# Fitting a nanobody to the helix and strand edge of a UPF0102 protein

A glutamate stands out at this site, a charged side chain amid the alanines and valines of a helix that lies beside a strand edge. It belongs to our target, the UPF0102 protein E6G52_00030 from Actinomycetota.

Target sequence: MAPHGARASLGRAGEDAAAALYARRGFRIVARNWRCALGELDLIVEREGTFIFCEVKARRGDGFGGGYEAVTARKQRKLRQLAEVFVATVPVPHGNLRFDVASVHVGTSGTSVELFEDAF

Starting nanobody: QLQLVESGGGLVQPGGSLRLSCEASGFTIGTYPNGWYRQAPGKQRELVAFIGSSGYIVYADSVKGRFTISRDNAKNTVYLQMNSLRPEDTAIYYCAALRLGRRRIDFYWGKGTPVTVSS

Predicted complex (target, then binder):
């Protein structure tokens, strides 16, 4: 099997940065890269009965601007299907949920995270 | 008022079959993800079979090939066909519906129907 290379490293860096942001805000990390037959959820965090399913978008570059890419309607439906499987499989009682998008830029001068809460 | 009522449980010998039924009232079963869970004495409640809102079906590994979940929307009923039953399948079986709204996670549970697999 060939090594993953820069894209795997970028994805991990993006997820690490997003997870660190949530941890600083008092969330516990429930799961990272949670998988089932339908696909994968990037990051799942929880605080005070609210579960957040966070899609992490990482890009490499030194420039600013452009904002985050919107999650397509098809991807939104897929992420909700995955969340259904997660909550059905993991014993999660009544609670609140939220879907966030974290836009992460990994540049030569550092990493920036822009969090879009309740994105969809 | 949302209700889920299970039926069809009982005592059966190993290798036998049972069909569980869960009738929903107060809502349309096909509009929600729904399925079956079970709880054996001294154990946590676990997923058995689940139909997602898109029709996607999930089975626990321990029941694949032996159990089949299905739904009859005209009767507002979800079924669990259990074949090749083993003593390890002994549990109280619960019907559940999941409402995963924009901002809420809600589970609605039936009262359960006991299944005993014993010689």
């Amino acid at each position: 099997m060939a090594p993953h290379g820069a894209r795997a490293s970028l994805g991990r860096a993006g997820e690490d940065a997003a997870a660190a942001l949530y941890a600083r805000r008092g969330f516990r990390i429930v799961a990272r890269n949670w998988r089932c037959a339908l696909g994968e959820l990037d990051l799942i965090v929880e605080r005070e009965g609210t579960f957040i399913f966070c899609e992490v978008k990482a890009r490499r570059g030194d420039g600013f601007g452009g904002g985050y890419e919107a999650v397509t309607a098809r991807k939104q439906r897929k992420l909700r299907q995955l969340a259904e499987v997660f909550v059905a499989t993991v014993p999660v009682p009544h609670g609140n949920l939220r879907f966030d998008v974290a836009s992460v830029h990994v540049g030569t001068s550092g990493t920036s995270v822009e969090l879009f809460e309740d994105a969809f | 008022q949302l209700q889920l009522v299970e039926s069809g449980g009982g005592l059966v010998q190993p290798g036998g079959s049972l069909r569980l039924s869960c009738e929903a009232s107060g809502f349309t079963i096909g509009t929600y993800p729904n399925g079956w869970y079970r709880q054996a004495p001294g154990k946590q409640r676990e997923l058995v079979a689940f139909i997602g809102s898109s029709g996607y079906i999930v089975y626990a590994d321990s029941v694949k090939g032996r159990f089949t979940i299905s739904r009859d929307n005209a009767k507002n009923t979800v079924y669990l066909q259990m074949n090749s039953l083993r003593p390890e399948d002994t549990a109280i079986y619960y019907c559940a519906a999941l409402r995963l709204g924009r901002r809420r996670i809600d589970f609605y549970w039936g009262k359960g129907t006991p299944v005993t697999v014993s010689s």

All structures and binding outcomes here are computed predictions, not measurements. Numbering is sequential along each chain and follows no antibody scheme.

The glutamate is target E84. The nanobody meets its helix with all three CDR loops and the framework, while CDR3 also hydrogen-bonds to the backbone of target G95 and L97. Each trial mutates the reference, the best design so far, and only mutations that improve on it are carried forward.

## Trial 1: L98Q/I105L

In CDR3, L98 rests on target V87, and I105 on target F51, V87, N96 and L97. The pair is predicted to be tolerated. Q98 hydrogen-bonds to the backbone of target E84, perhaps offsetting the narrower packing of L105.

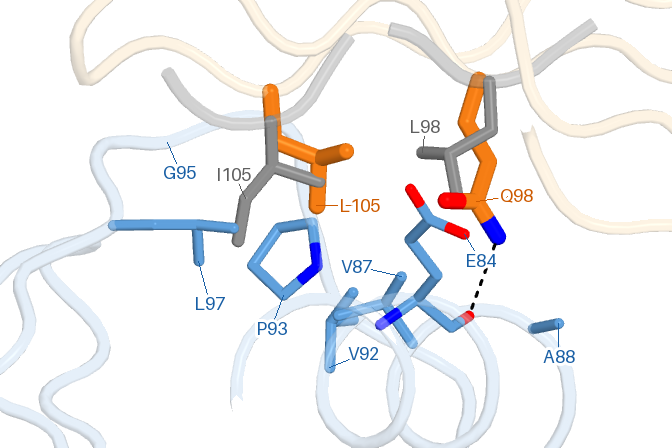
L98Q/I105L near target E84, V87 and L97, with old side chains gray, new ones orange and target residues blue. These views use one predicted model apiece and draw its polar contacts as dashes; only those that persist from model to model count as bonds in the text.

## Trial 2: Y56F/D106E

Y56 in CDR2 lies against target L38 and V85, while D106 in CDR3 grazes target H94. Computed binding holds steady. F56 adds target A37 and E106 leans on target H94, and the tyrosine hydroxyl appears dispensable.

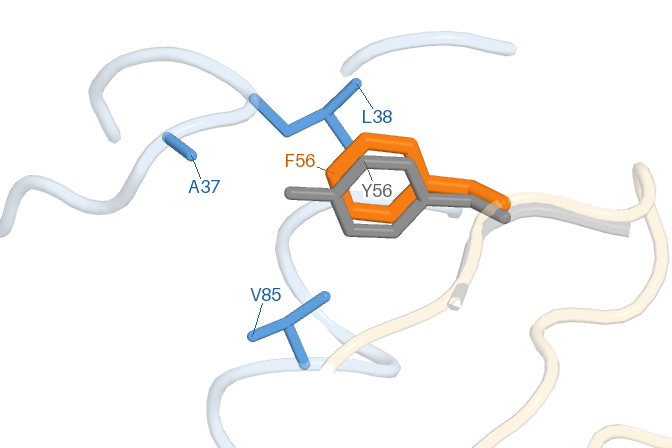
Y56F beside target A37, L38 and V85.

## Trial 3: P33Y/I105L

P33 in CDR1 touches target E84, and I105 sits between the target's helix and strand. The modelled interface deteriorates. Y33 still meets the glutamate, but binder S53 loses its backbone hydrogen bond to it. Since I105L was tolerated in another pair, crowding by tyrosine is the likelier cause.

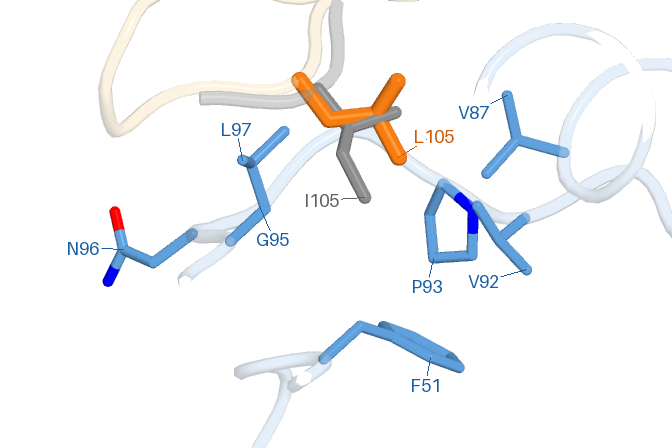
I105L among target F51, V87, V92 and L97.

## Trial 4: Y56I

The ring of Y56 in CDR2 spans target L38 and V85. Replacing it is predicted to be advantageous, and this design becomes the reference. I56 contacts target A37 and L38, and binder S54 now reaches target L38 and Q81. A compact hydrophobic side chain may let CDR2 settle closer.

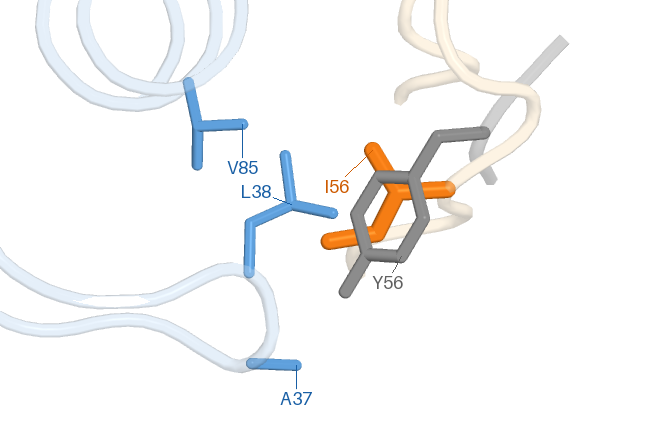
Y56I with target A37, L38 and V85.

## Trial 5: S54T/R103M

S54 in CDR2 touches target L38 and Q81. R103 in CDR3 forms a salt bridge with target D118 and a backbone hydrogen bond with target L97. Computed binding goes down. T54 loses target L38, and M103 keeps only the backbone bond, so either mutation could be responsible.

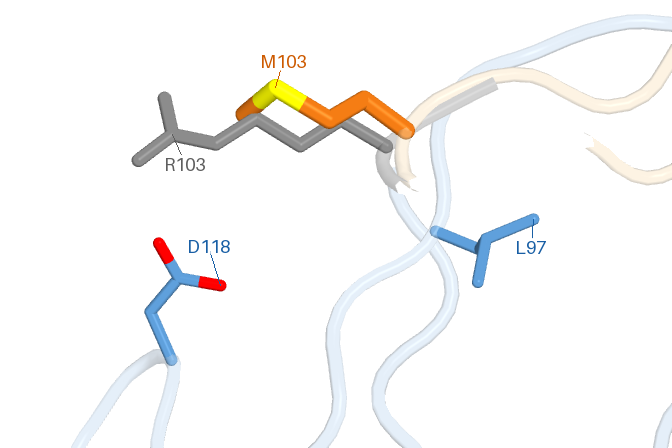
R103M with target L97 and D118.

## Trial 6: R102S

R102 in CDR3 pairs with target D118, and its backbone hydrogen-bonds to target R80. Serine is predicted to be tolerated. It makes only glancing contacts, which suggests that this arginine contributes little overall.

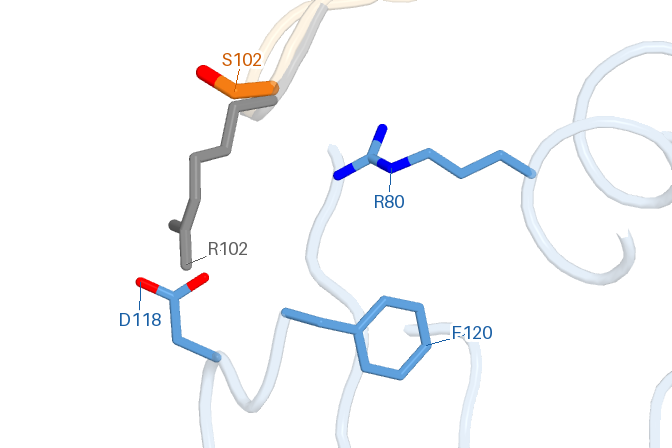
R102S near target R80, D118 and F120.

## Trial 7: R103S

R103, the other CDR3 partner of target D118, now changes alone. Predicted binding is about the same. S103 loses the salt bridge but retains the backbone bond to target L97. The charge seems unnecessary, which shifts suspicion in trial 5 toward S54T.

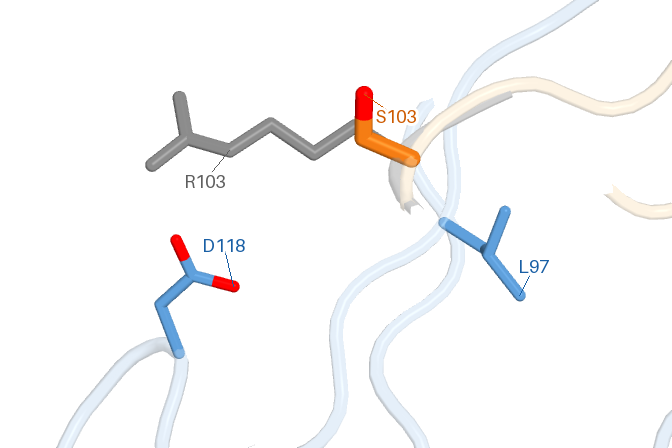
R103S beside target L97 and D118.

## Trial 8: F50Y/R102F

F50 in CDR2 covers target A88, and R102 contacts target R80 and D118. The variant is expected to be a much weaker binder. Y50 hydrogen-bonds to target E84 while binder S53 loses its bonds there, and F102 finds no stable partner. The new hydroxyl may disturb CDR2, although a poorly placed F102 could also contribute.

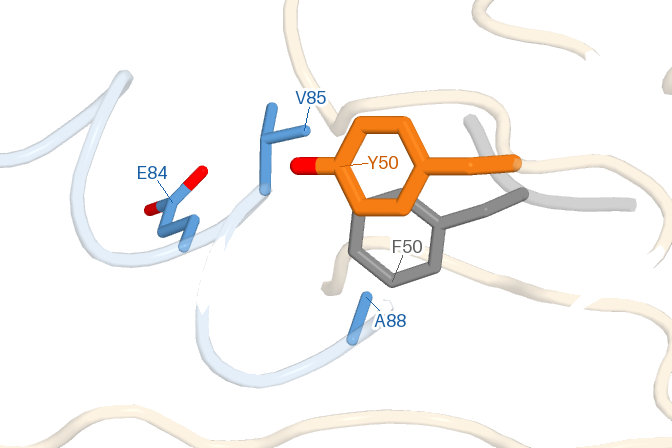
F50Y against target E84, V85 and A88.

## Trial 9: I56R

I56 in CDR2 sits against target A37 and L38. With arginine, the nanobody is predicted to bind more weakly. R56 keeps only the leucine, and neighboring S54 loses its packing. A long, charged side chain probably suits this nonpolar patch poorly.

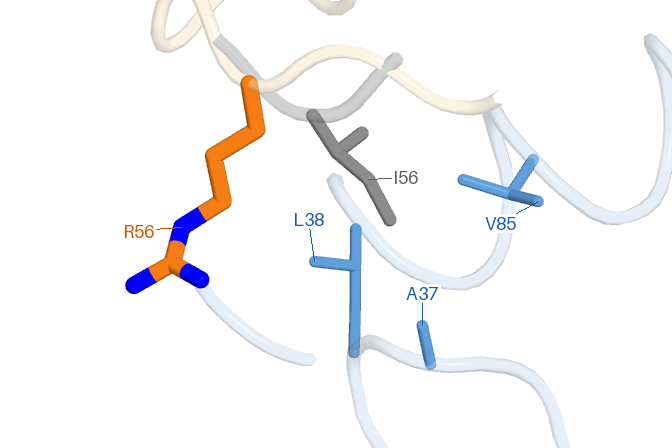
I56R near target A37, L38 and V85.

## Trial 10: R103Y/R104H

R103 bonds to target L97 and D118, while its CDR3 neighbor R104 skims target G95, N96 and L97. Computed binding is essentially unchanged. Y103 keeps the backbone bond and hydrogen-bonds to the aspartate, and H104 stays peripheral. Neither side chain appears decisive.

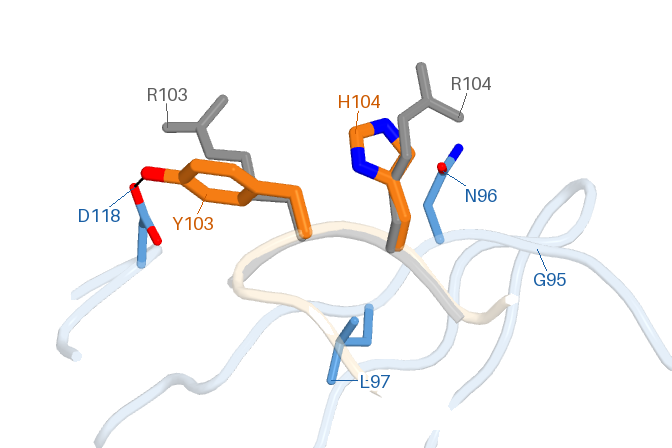
R103Y/R104H along target G95, N96, L97 and D118.

## Trial 11: P33G/G52R

P33 in CDR1 rests on target E84, which G52 in CDR2 hardly reaches. The modelled interface improves, and both mutations enter the reference. R52 forms a salt bridge with target E84 and lies against target Q81, while binder S53 gives up its hydrogen bonds to the glutamate. Charge pairing is a plausible reason, with G33 perhaps making room, but neither mutation is tested alone.

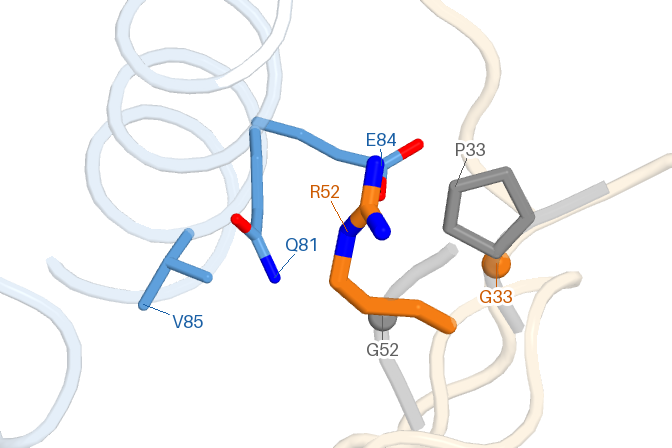
P33G/G52R around target Q81, E84 and V85.

## Trial 12: R103F

R103 still engages target D118 through its side chain and target L97 through its backbone. Phenylalanine is predicted to be tolerated. The backbone bond survives again, as expected of an interaction that needs no particular side chain.

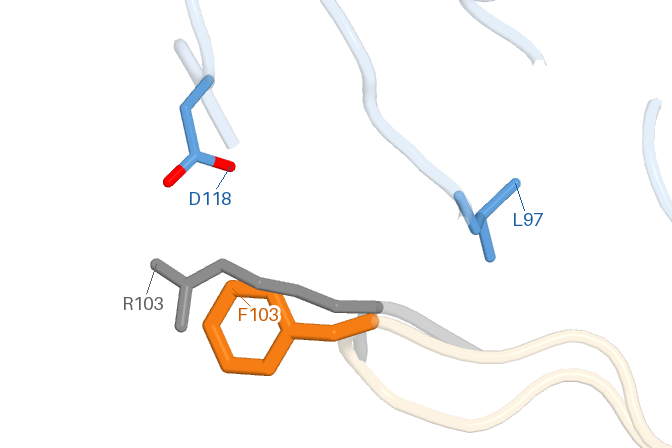
R103F with target L97 and D118.

## Trial 13: L98T/Y108I

In CDR3, L98 now contacts target E84, V87 and A88, and Y108 leans on target H94. The pair is predicted to be damaging. T98 scarcely reaches the helix, and I108 has no lasting contact. Both side chains are shorter, so lost packing at either site could explain the result.

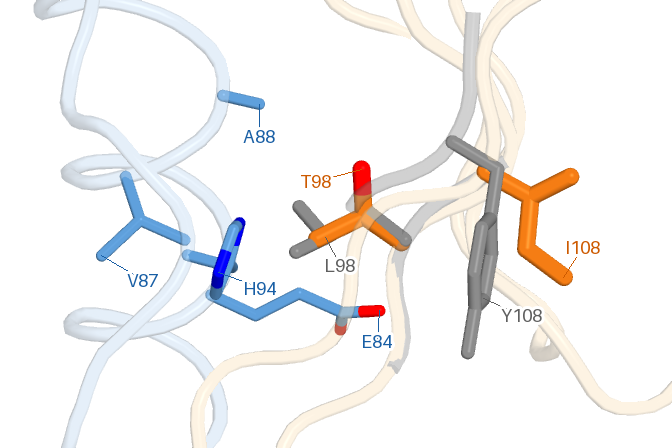
L98T/Y108I near target E84, V87, A88 and H94.

## Trial 14: R102G/F107K

R102 contacts target R80, D118 and F120. Further along CDR3, F107 lies on target V87, P91 and V92. Computed binding goes down. G102 retains only its backbone bond, and K107 trades ring packing for hydrogen bonds to the backbone of target V87 and V90. Given the tolerance of R102S, losing the ring is the likelier cost.

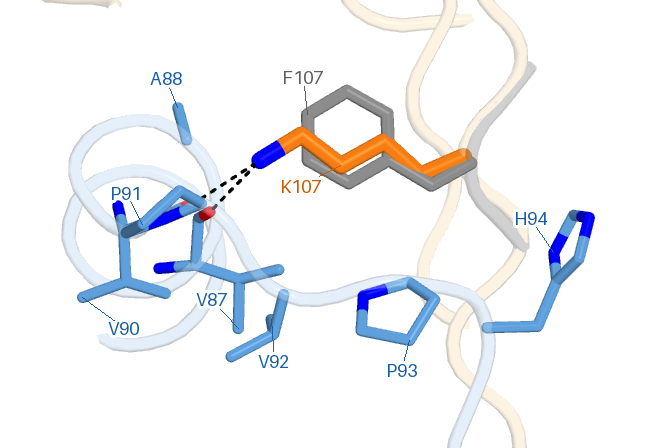
F107K among target V87, V90, P91 and V92.

## Trial 15: L98V/I105Q

L98 and I105 both touch target V87, and I105 also follows target G95, N96 and L97. The modelled interface deteriorates sharply. Both new residues make only faint contact, and the backbone bond to target G95 disappears. A shorter side chain at 98 and a polar one at 105 probably loosen CDR3 from this hydrophobic surface, though their effects cannot be separated.

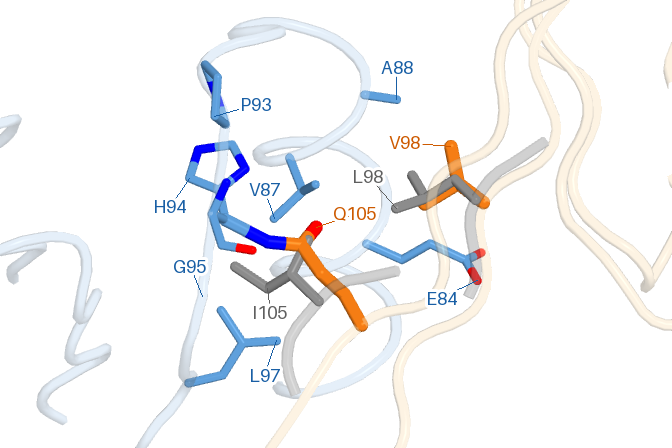
L98V/I105Q with target E84, V87, G95 and L97.

## Trial 16: R52I/R103E

R52 and R103 form salt bridges with target E84 and D118, respectively. The variant is expected to bind about as well as the reference. I52 lies across target Q81, E84 and V85, and binder S53 regains its hydrogen bonds to the glutamate, which may compensate for the lost charge pair. E103 keeps its backbone bond despite the like charge nearby.

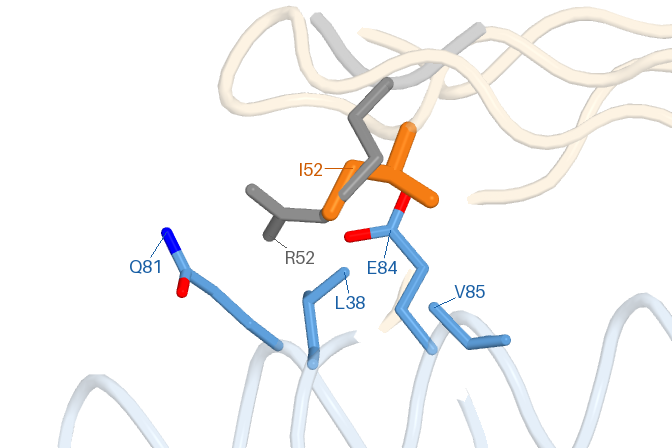
R52I beside target Q81, E84 and V85.

## Trial 17: D106N/F107Y

D106 brushes target H94, and F107 covers target V87, P91 and V92. The variant is predicted to bind more weakly. N106 remains marginal, while Y107 hydrogen-bonds to the backbone of target V87 but loses target P91. Binder Y108 and W109 also lose packing. Accommodating the hydroxyl may shift the loop, although D106N cannot be excluded.

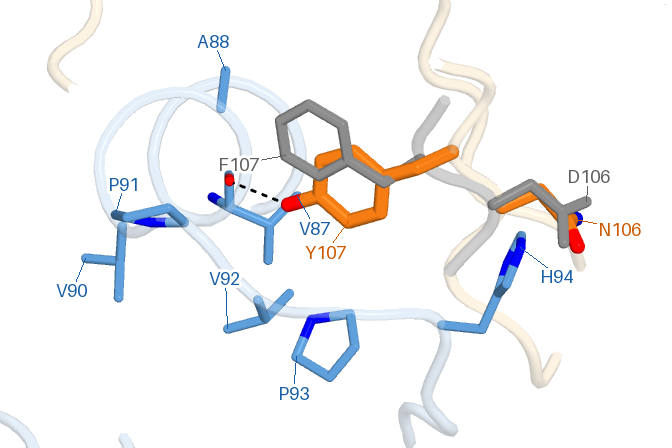
D106N/F107Y near target V87, P91, V92 and H94.

## Trial 18: L100M/I105F

In CDR3, L100 touches target A83, E84, V87 and L97, and I105 bridges target V87 and the strand. Computed binding goes up, and the pair joins the reference. M100 keeps the same partners, whereas F105 extends to target F51, V92 and H94, and binder F107 gains a backbone bond with target P93. The larger ring plausibly fills the groove better, though methionine may share the credit.

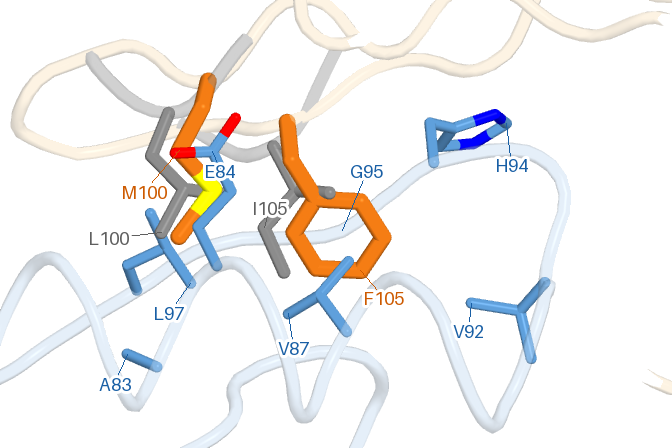
L100M/I105F among target A83, V87, V92, H94 and L97.

## What this target wants from a binder

The best design overall carries P33G/G52R/Y56I/L100M/I105F. It is predicted to bind much more tightly than the starting nanobody, and its interface is modelled with confidence.

Final sequence: QLQLVESGGGLVQPGGSLRLSCEASGFTIGTYGNGWYRQAPGKQRELVAFIRSSGIIVYADSVKGRFTISRDNAKNTVYLQMNSLRPEDTAIYYCAALRMGRRRFDFYWGKGTPVTVSS

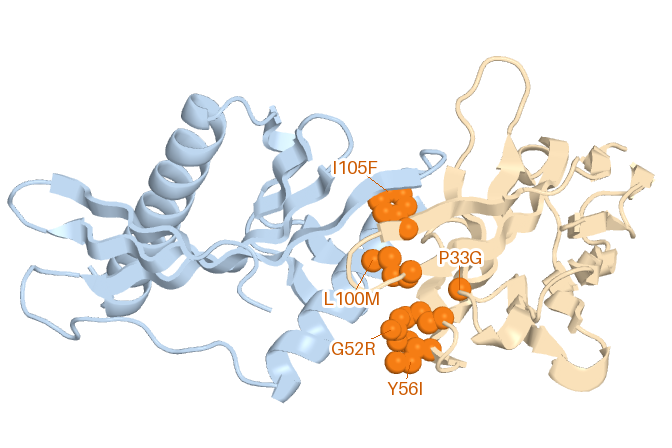
The final complex, with the target pale blue, the binder pale orange and side chains that differ from the start as orange spheres.

The predictions favor substantial hydrophobic side chains in CDR3 around target V87, A88 and L97, here binder L98, M100, F105 and F107. Backbone hydrogen bonds from binder positions 103, 105 and 107 fasten the loop to target L97, G95 and P93. Position 103 accepts varied side chains, and neither salt bridge to target D118 appears individually necessary.

In CDR2, they favor a compact nonpolar residue at 56 against target L38. With glycine at 33, position 52 can engage target E84 through either arginine's charge or isoleucine's packing. Binder Y37, L47 and F50 cover target A88.

The predictions disfavor arginine at 56. With less certainty, because the evidence comes from paired mutations, they also argue against tyrosine at 33, threonine at 54, short branched residues at 98, a polar residue at 105, lysine at 107, and an added hydroxyl on F50 or F107.